# Mutating a nanobody against a Fis-like protein

The target was a putative Fis-like DNA-binding protein from Marinicella.

Target sequence: MSANQPNQKAFTRDSVRRYLESLNGHKANQLYDLVIEETERGMILEVLKWCKGNRSNAADILGITRTTLRNKMNKLKIS

Starting nanobody, numbered sequentially like the target: QVQLQESGGGLVQAGGSLRLTCALSERTGGLYQLGWFRQPPGKEREFVASLGVLFLTPHYTDSVKGRFTISRDNAENTLYLQMNSLKTEDTAVYYCAASKGPAISRPEDYDYWGQGTQVTVSS

In silico complex, binder last:
């Protein structure tokens, strides 16, 4: 036997499986957004913390435009 | 479409524990975040805890960290708030809430609300 090292792929698959099992026959209609937006929220929050809130620096680190970062922050309810 | 019903409130002595339960209707496939809020006497509704429906990521207001635990039953549409080491300042009406879009701590981001359950912590 060996210890299974947690990784992002395995965690996501397990979370999606549990989510699908919890639907009790109802259709899912937000799963893609749930996966992507929670990941984006964590990533953006950590980079903003690193940059002490400097959005220009955060956008540079993230590899996206300042406008794209602003739009994502608004959608994700990050102030 | 989504109906929320809280239960488990009551009178408890300081230092005690309560477990709040929020039953959600079976129509939950469009939900994003689940939350607990509270309204202390004479104050505005304030955030307590929330839980993402996919990754089950919890968020807590600072005053309850280490004492309260938000959780969800894997097989049921039931949200819980385990409240330990209760203090008189925890006295409030507690509300369960759910959102259709991104939300964490702001009440205005939540779309569905229960009717509330009273928690009273006596000294």
């Amino acid at each position: 036997m060996s210890a299974n090292q947690p990784n992002q792929k395995a965690f996501t698959r397990d979370s999606v499986r549990r989510y699908l099992e919890s639907l009790n026959g109802h259709k899912a209609n937000q799963l893609y957004d749930l996966v992507i937006e929670e990941t984006e929220r964590g990533m953006i929050l950590e980079v903003l913390k690193w940059c002490k809130g400097n959005r220009s620096n955060a956008a540079d680190i993230l590899g996206i435009t300042r406008t794209t970062l602003r739009n994502k922050m608004n959608k994700l309810k990050i102030s | 479409q989504v109906q929320l019903q809280e239960s488990g409130g009551g009178l408890v002595q300081a230092g005690g524990s309560l477990r709040l339960t929020c039953a959600l209707s079976e129509r939950t496939g469009g939900l994003y975040q689940l939350g607990w809020f509270r309204q202390p006497p004479g104050k505005e509704r304030e955030f307590v805890a929330s839980l993402g429906v996919l990754f089950l990521t919890p968020h807590y207001t600072d005053s309850v960290k280490g004492r309260f635990t938000i959780s969800r039953d894997n097989a049921e549409n039931t949200l819980y708030l385990q409240m330990n080491s209760l203090k008189t300042e925890d006295t409030a009406v507690y509300y369960c809430a759910a959102s259709k879009g991104p939300a964490i701590s702001r009440p205005e981001d939540y779309d569905y609300w229960g009717q509330g359950t009273q928690v009273t912590v006596s000294s």

All structures and outcomes here were predicted by computer, and none was measured in the lab.

## 1. E26F and L31A

The E26F/L31A mutant of the binder lost predicted affinity. Both positions lay in CDR1, where E26 had grazed the target's H26 and L31 had lightly touched its Q30 and L34. The mutant could not be placed reliably on the target, and those faint contacts did not reveal which mutation was responsible.

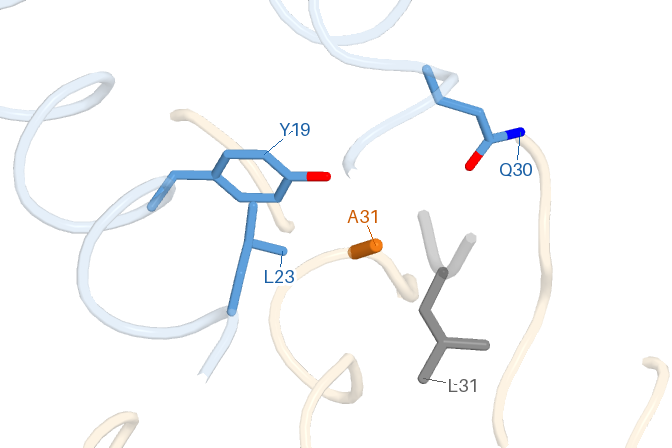
L31A near target Y19, L23 and Q30, with the mutant laid onto the earlier pose (old side chain gray, new one orange, target residues blue). Only one of the repeated predictions is pictured each time, with dashes for its possible hydrogen bonds; the text goes by what most predictions agree on, which may be fewer bonds.

## 2. A103K

Following A103K, the binder was expected to hold the target less tightly. This CDR3 alanine had just reached the target's R41. No dependable pose emerged for the mutant, but a long, positive lysine beside an arginine may have brought repulsion or crowding.

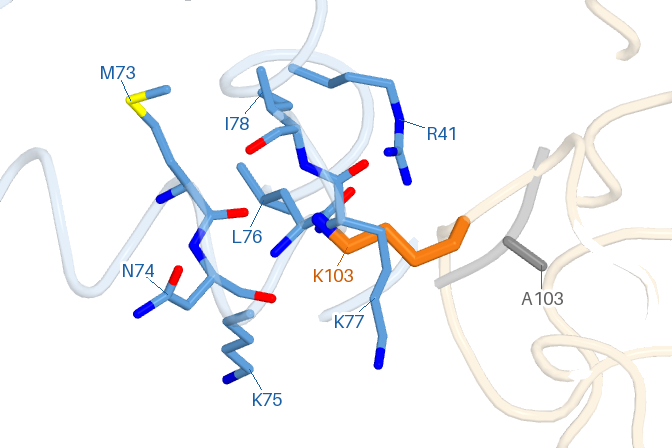
A103K laid onto the earlier pose, with target R41 and the stretch from M73 to I78.

## 3. L56I and I104D

With L56I and I104D, modelled binding was weaker than the working design's. L56 in CDR2 had no consistent target contact, while I104 in CDR3 had rested against the target's R41. Aspartate could in principle pair with arginine, but it offers much less nonpolar surface. The mutant's position was uncertain, and either mutation could have caused the loss.

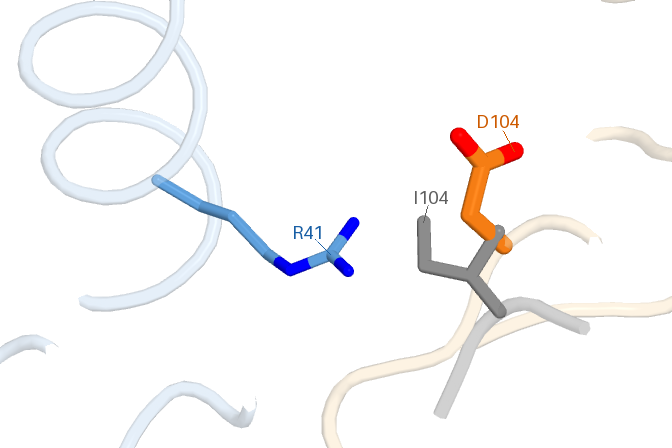
I104D beside target R41.

## 4. Q33E

In silico, the Q33E mutant's affinity was about on par with the working design's. Q33 in CDR1 had brushed the target's E38. Glutamate formed a salt bridge with the target's R41 but also put a negative charge near E38, so attraction and repulsion may have cancelled. Elsewhere, the binder's A103 gained a backbone hydrogen bond to R41, and its Y32 lost a hydrogen bond to target E37. The mutation was not kept.

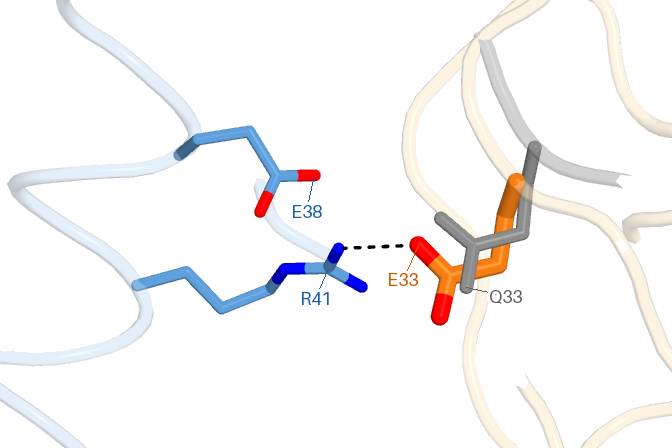
Q33E with target E38 and R41.

## 5. L56V

The L56V mutant lost affinity in the prediction. Leucine had made no lasting contact with the target, yet with valine there was no trustworthy pose. The contacts did not explain this. One possibility is that branching close to the backbone, shared by valine and the earlier isoleucine, disturbed the shape of CDR2.

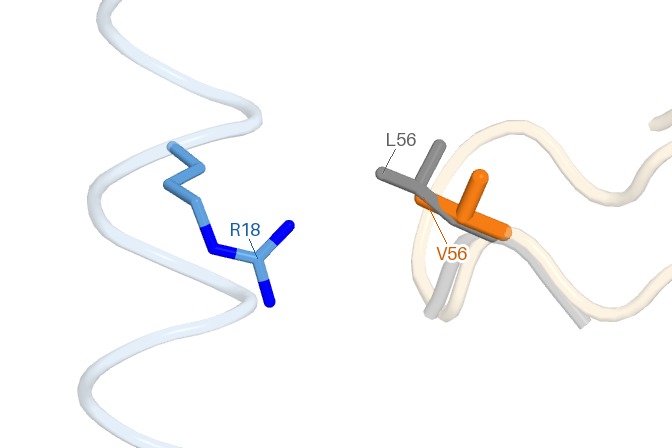
L56V with target R18.

## 6. E26F

Following E26F alone, the binder was predicted to bind about as tightly as the working design. Phenylalanine settled against the target's H26, which glutamate had only skimmed, but the extra contact brought no clear benefit and E26 stayed. This suggested that the first mutant had suffered from L31A, alone or in combination.

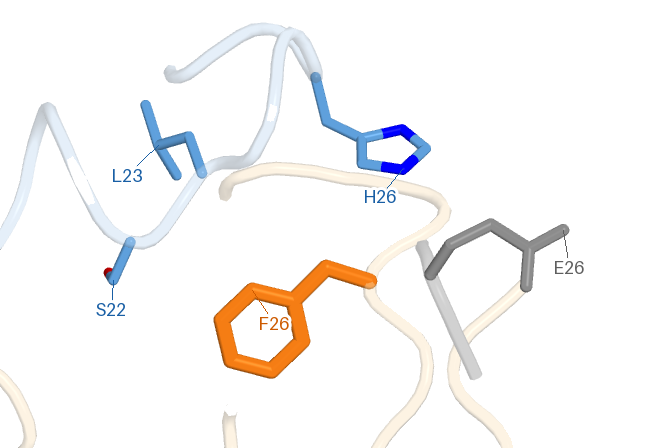
E26F near target S22, L23 and H26.

## 7. L54K

Computed binding for L54K was far weaker than for the working design. L54 in CDR2 had nestled among the target's S15, V16, Y19, L34 and V35, a largely nonpolar patch on its helices. The lysine mutant found no convincing pose, probably because burying a charge there would cost it its surrounding water without supplying a partner.

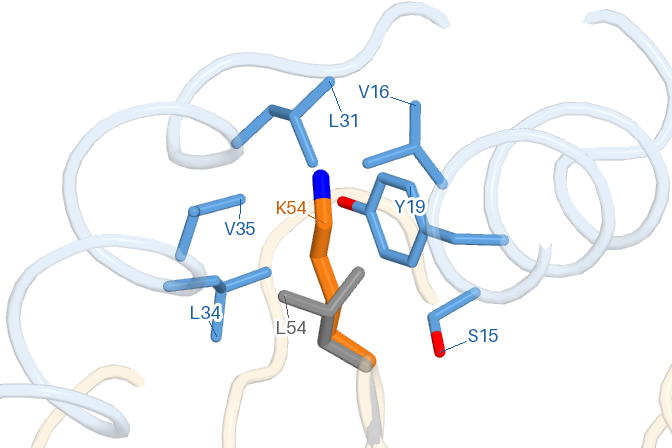
L54K laid onto the earlier pose, among target S15, V16, Y19, L31, L34 and V35.

## 8. L31F and V53I

In silico, affinity declined with L31F and V53I. The binder's L31 had lain at the edge of target Q30 and L34, and V53 in CDR2 had leaned on that same L34. Both replacements were larger and may have crowded this spot, though the mutant's placement was too uncertain to show it or to separate their effects.

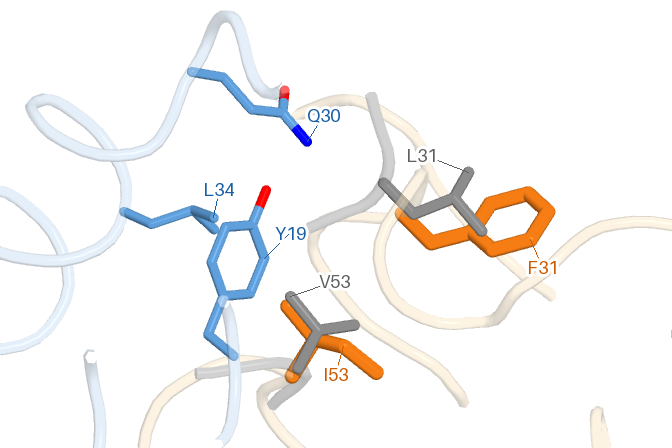
V53I and L31F around target Y19, Q30 and L34.

## 9. F55Y

The F55Y mutant roughly kept its predicted affinity. F55 in CDR2 had lain against the target's F11, S15, V35 and E38. Tyrosine gave up V35, retained the others and hydrogen-bonded to target T12. The binder's T57 also gained a hydrogen bond to E38, while its R27 left target H26. The exchange of packing for polar contacts appeared to be even, and phenylalanine stayed.

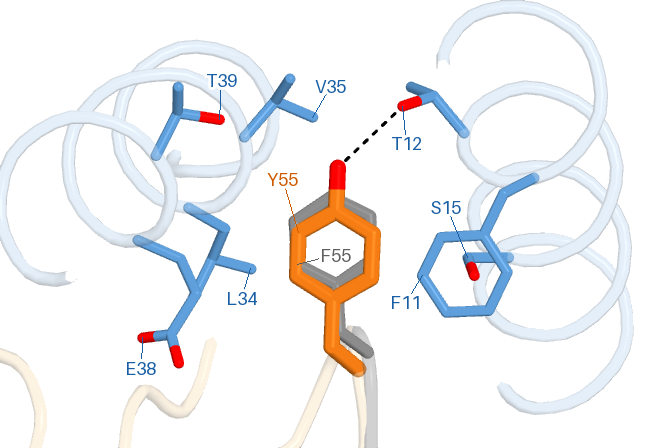
F55Y among target F11, T12, S15, V35 and E38.

## 10. I104L

Following I104L, the binder was expected to grip the target more tightly. Isoleucine had pressed against the target's R41, whereas leucine only grazed R41 and K77. New hydrogen bonds appeared elsewhere, from the binder's Q33 and A103 backbone to R41, and from its T57 to target E38. In CDR1, R27 lost touch with target H26, and G29 lost its backbone hydrogen bond to target Y19.

Leucine branches farther from the backbone than isoleucine, which may have let its neighbors settle around R41. This mutant became the working design.

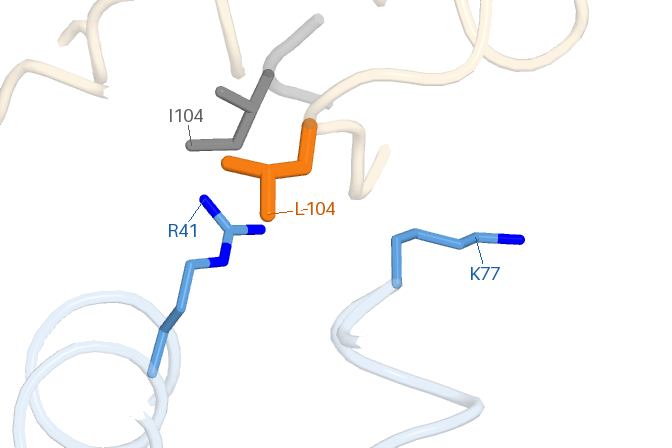
I104L with target R41 and K77.

## 11. L54Y

Modelled binding for L54Y fell far below the working design's. Leucine had fitted among target S15, V16, Y19, L34 and V35, and with tyrosine the complex could not be modelled reliably. A rigid ring tipped with a hydroxyl was probably too bulky or too polar. Together with L54K, this pointed to a site that favors a compact, nonpolar side chain.

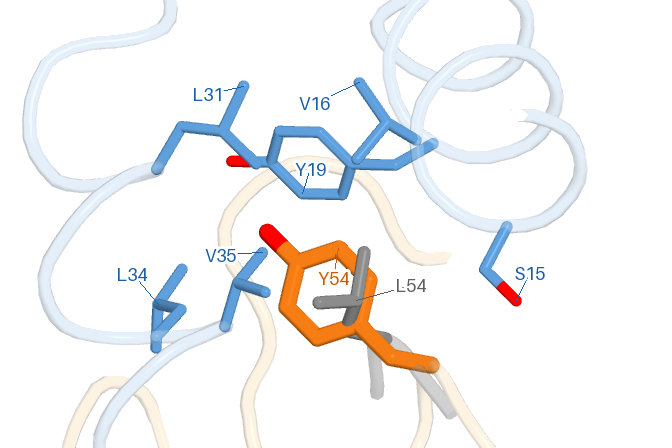
L54Y among target S15, V16, Y19, L31, L34 and V35.

## 12. L104A

In silico, L104A lowered affinity relative to the working design. Alanine made the same faint contacts with target R41 and K77 as leucine. However, the binder's Q33 lost its hydrogen bond to R41 and its F55 slipped away from target T12 and V35, although R27 returned to target H26. Leucine's size and shape may have helped position the rest of the interface.

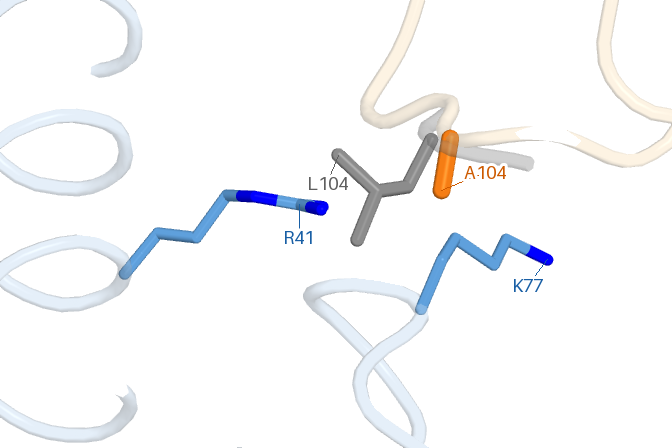
L104A with target R41 and K77.

## 13. F55L

The F55L mutant lost predicted affinity. Phenylalanine had by now covered target F11, T12, S15, V35 and E38, and leucine retained only F11 and E38. The backbones of binder residues 55, 56 and 57 gained hydrogen bonds to E38, and T57 nestled against it, but this apparently did not make up the difference. Since tyrosine had been tolerated, the position seemed to need a broad aromatic ring.

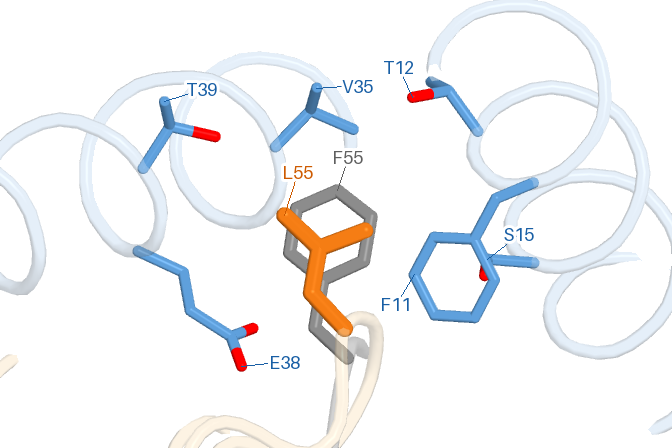
F55L among target F11, T12, S15, V35 and E38.

## 14. P102R and R106D

Following P102R and R106D, the binder was predicted to bind far less tightly. In CDR3, P102 had rested on the target's L76, while R106 had no regular contact in the working design. The mutant yielded no credible pose. Replacing proline may have loosened the loop and put a positive charge near target R41, K75 and K77, but R106D could also have contributed.

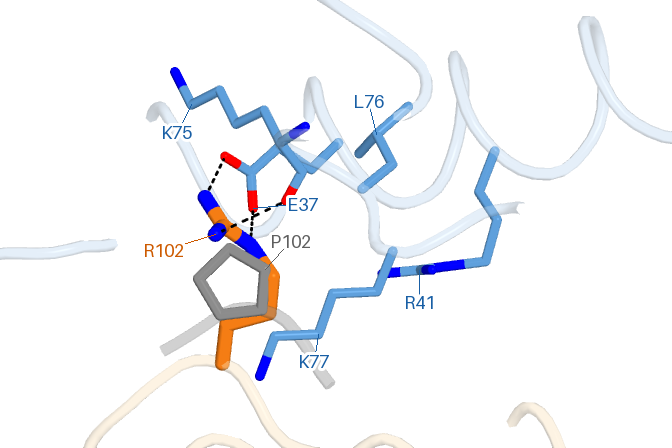
P102R near target E37, R41, K75, L76 and K77.

## 15. A103G and L104I

With A103G and L104I, computed binding was weaker than the working design's. A103 had made a backbone hydrogen bond to target R41, whereas glycine merely brushed target K77. Isoleucine restored the closer packing against R41, and the binder's Q33 lost its hydrogen bond to that arginine. This agreed with the earlier preference for leucine at 104, though glycine's flexibility may also have mattered.

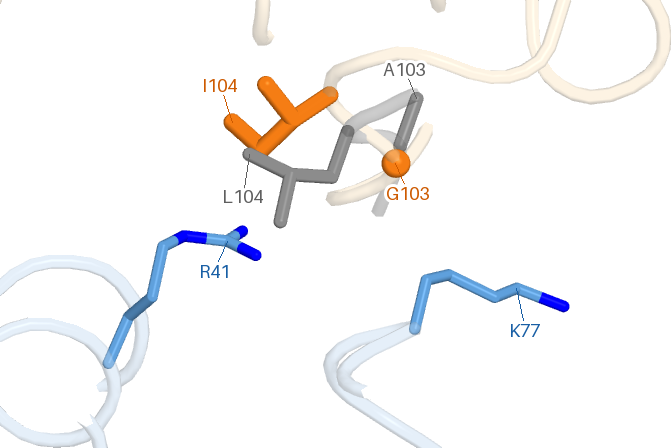
L104I and A103G with target R41 and K77.

## 16. T57S

In silico, T57S left affinity about level with the working design's. T57 in CDR2 had hydrogen-bonded to the target's E38, and serine stayed against E38 without that bond. Neither the bond nor threonine's methyl group appeared to be essential. The working design retained threonine.

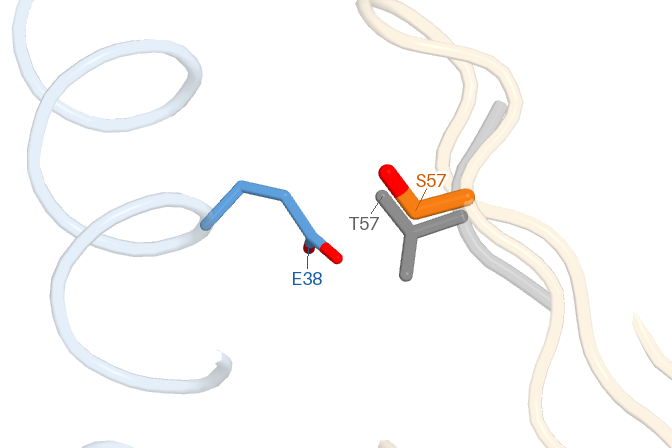
T57S beside target E38.

## 17. G29Y and Y32E

The G29Y/Y32E mutant gained predicted affinity. G29 in CDR1 had scarcely reached the target's L23. Tyrosine filled in against L23 and H26 and hydrogen-bonded to the backbone of target K27. At binder position 32, glutamate kept tyrosine's contact with target L34, but replaced a hydrogen bond to E37 with a close approach of like charges.

The backbones of the binder's L54 and F55 gained hydrogen bonds to target E38, while those from Q33 and A103 to R41 and from T57 to E38 disappeared. The new tyrosine looked the likelier source of the gain, but neither mutation was tested alone. Both entered the working design.

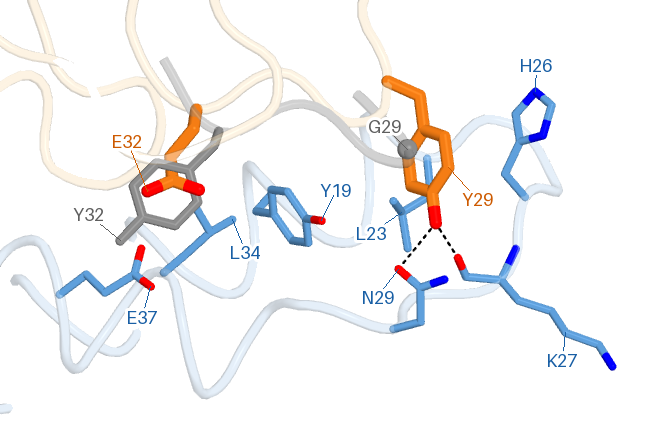
Y32E and G29Y with target L23, H26, K27, L34 and E37.

## 18. E32K

Following E32K, the binder was expected to bind more tightly than the working design. Lysine preserved the contact with target L34 and turned the like-charge pairing with E37 into a salt bridge. Its hydrocarbon stem and positive tip plausibly suited these neighboring nonpolar and acidic residues. The binder's T28 also gained a hydrogen bond to target S22, and its L104 came to rest on target I78. E32K was carried forward.

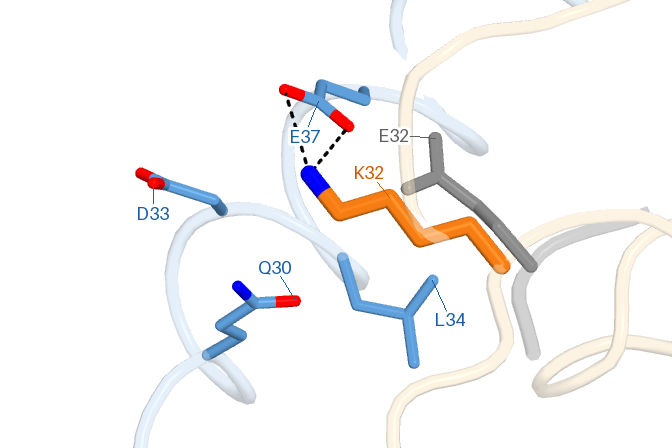
E32K near target Q30, D33, L34 and E37.

## 19. G52Y and L54M

With G52Y and L54M, modelled binding was far weaker than the working design's. G52 in CDR2 had sat just within reach of target E38, while L54 had filled its nonpolar site and made a backbone hydrogen bond to E38. The mutant could not be positioned with any certainty. Tyrosine may have found no room at 52, or methionine may have fitted less well than leucine, and the two effects could not be separated.

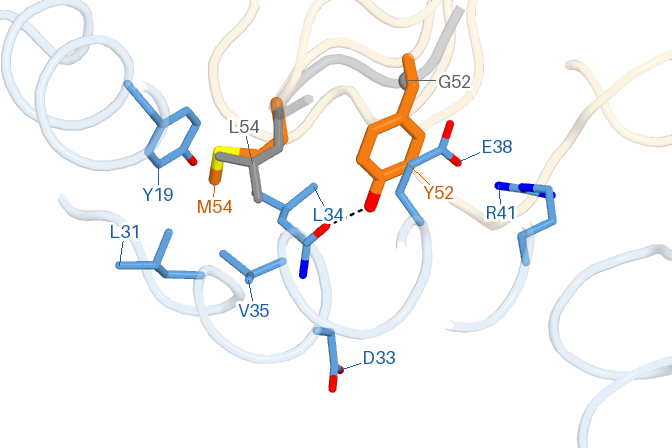
L54M and G52Y near target Y19, L34, V35, E38 and R41.

## The final design and what the target favors

The best design was mutant 18, carrying G29Y, Y32K and I104L relative to the start. It was predicted to bind far better than the starting nanobody, although its modelled interface was only moderately confident.

Final sequence: QVQLQESGGGLVQAGGSLRLTCALSERTYGLKQLGWFRQPPGKEREFVASLGVLFLTPHYTDSVKGRFTISRDNAENTLYLQMNSLKTEDTAVYYCAASKGPALSRPEDYDYWGQGTQVTVSS

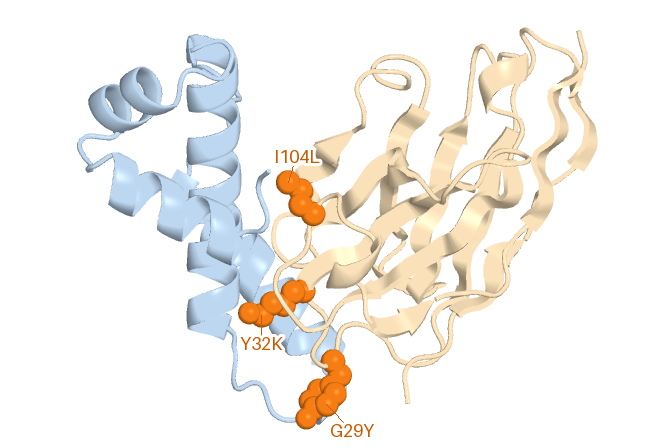
The whole final complex, with the target in pale blue, the binder in pale orange and side chains that differ from the start as orange spheres.

The predictions favored a hydrophobic core supplied by CDR2. That meant leucine at binder position 54, among target S15, V16, Y19, L34 and V35, and an aromatic ring at 55, against target F11 and S15. V53 added contact with target L34, and the backbone of all three residues hydrogen-bonded to target E38.

In CDR1, they favored lysine over glutamate at 32, where it lay against target L34 and paired with E37. Tyrosine at 29, against target H26, was part of a favorable pair of mutations. In CDR3, leucine at 104 did better than isoleucine or alanine and ended up against target R41 and I78. P102 and D109 met target K77, the aspartate through a salt bridge.

The predictions argued against lysine or tyrosine at binder position 54, leucine at 55, valine at 56 and lysine at 103 beside target R41. Changes at 31, 52, 102 and 106 appeared only in unfavorable pairs, so they call for caution without being individually ruled out.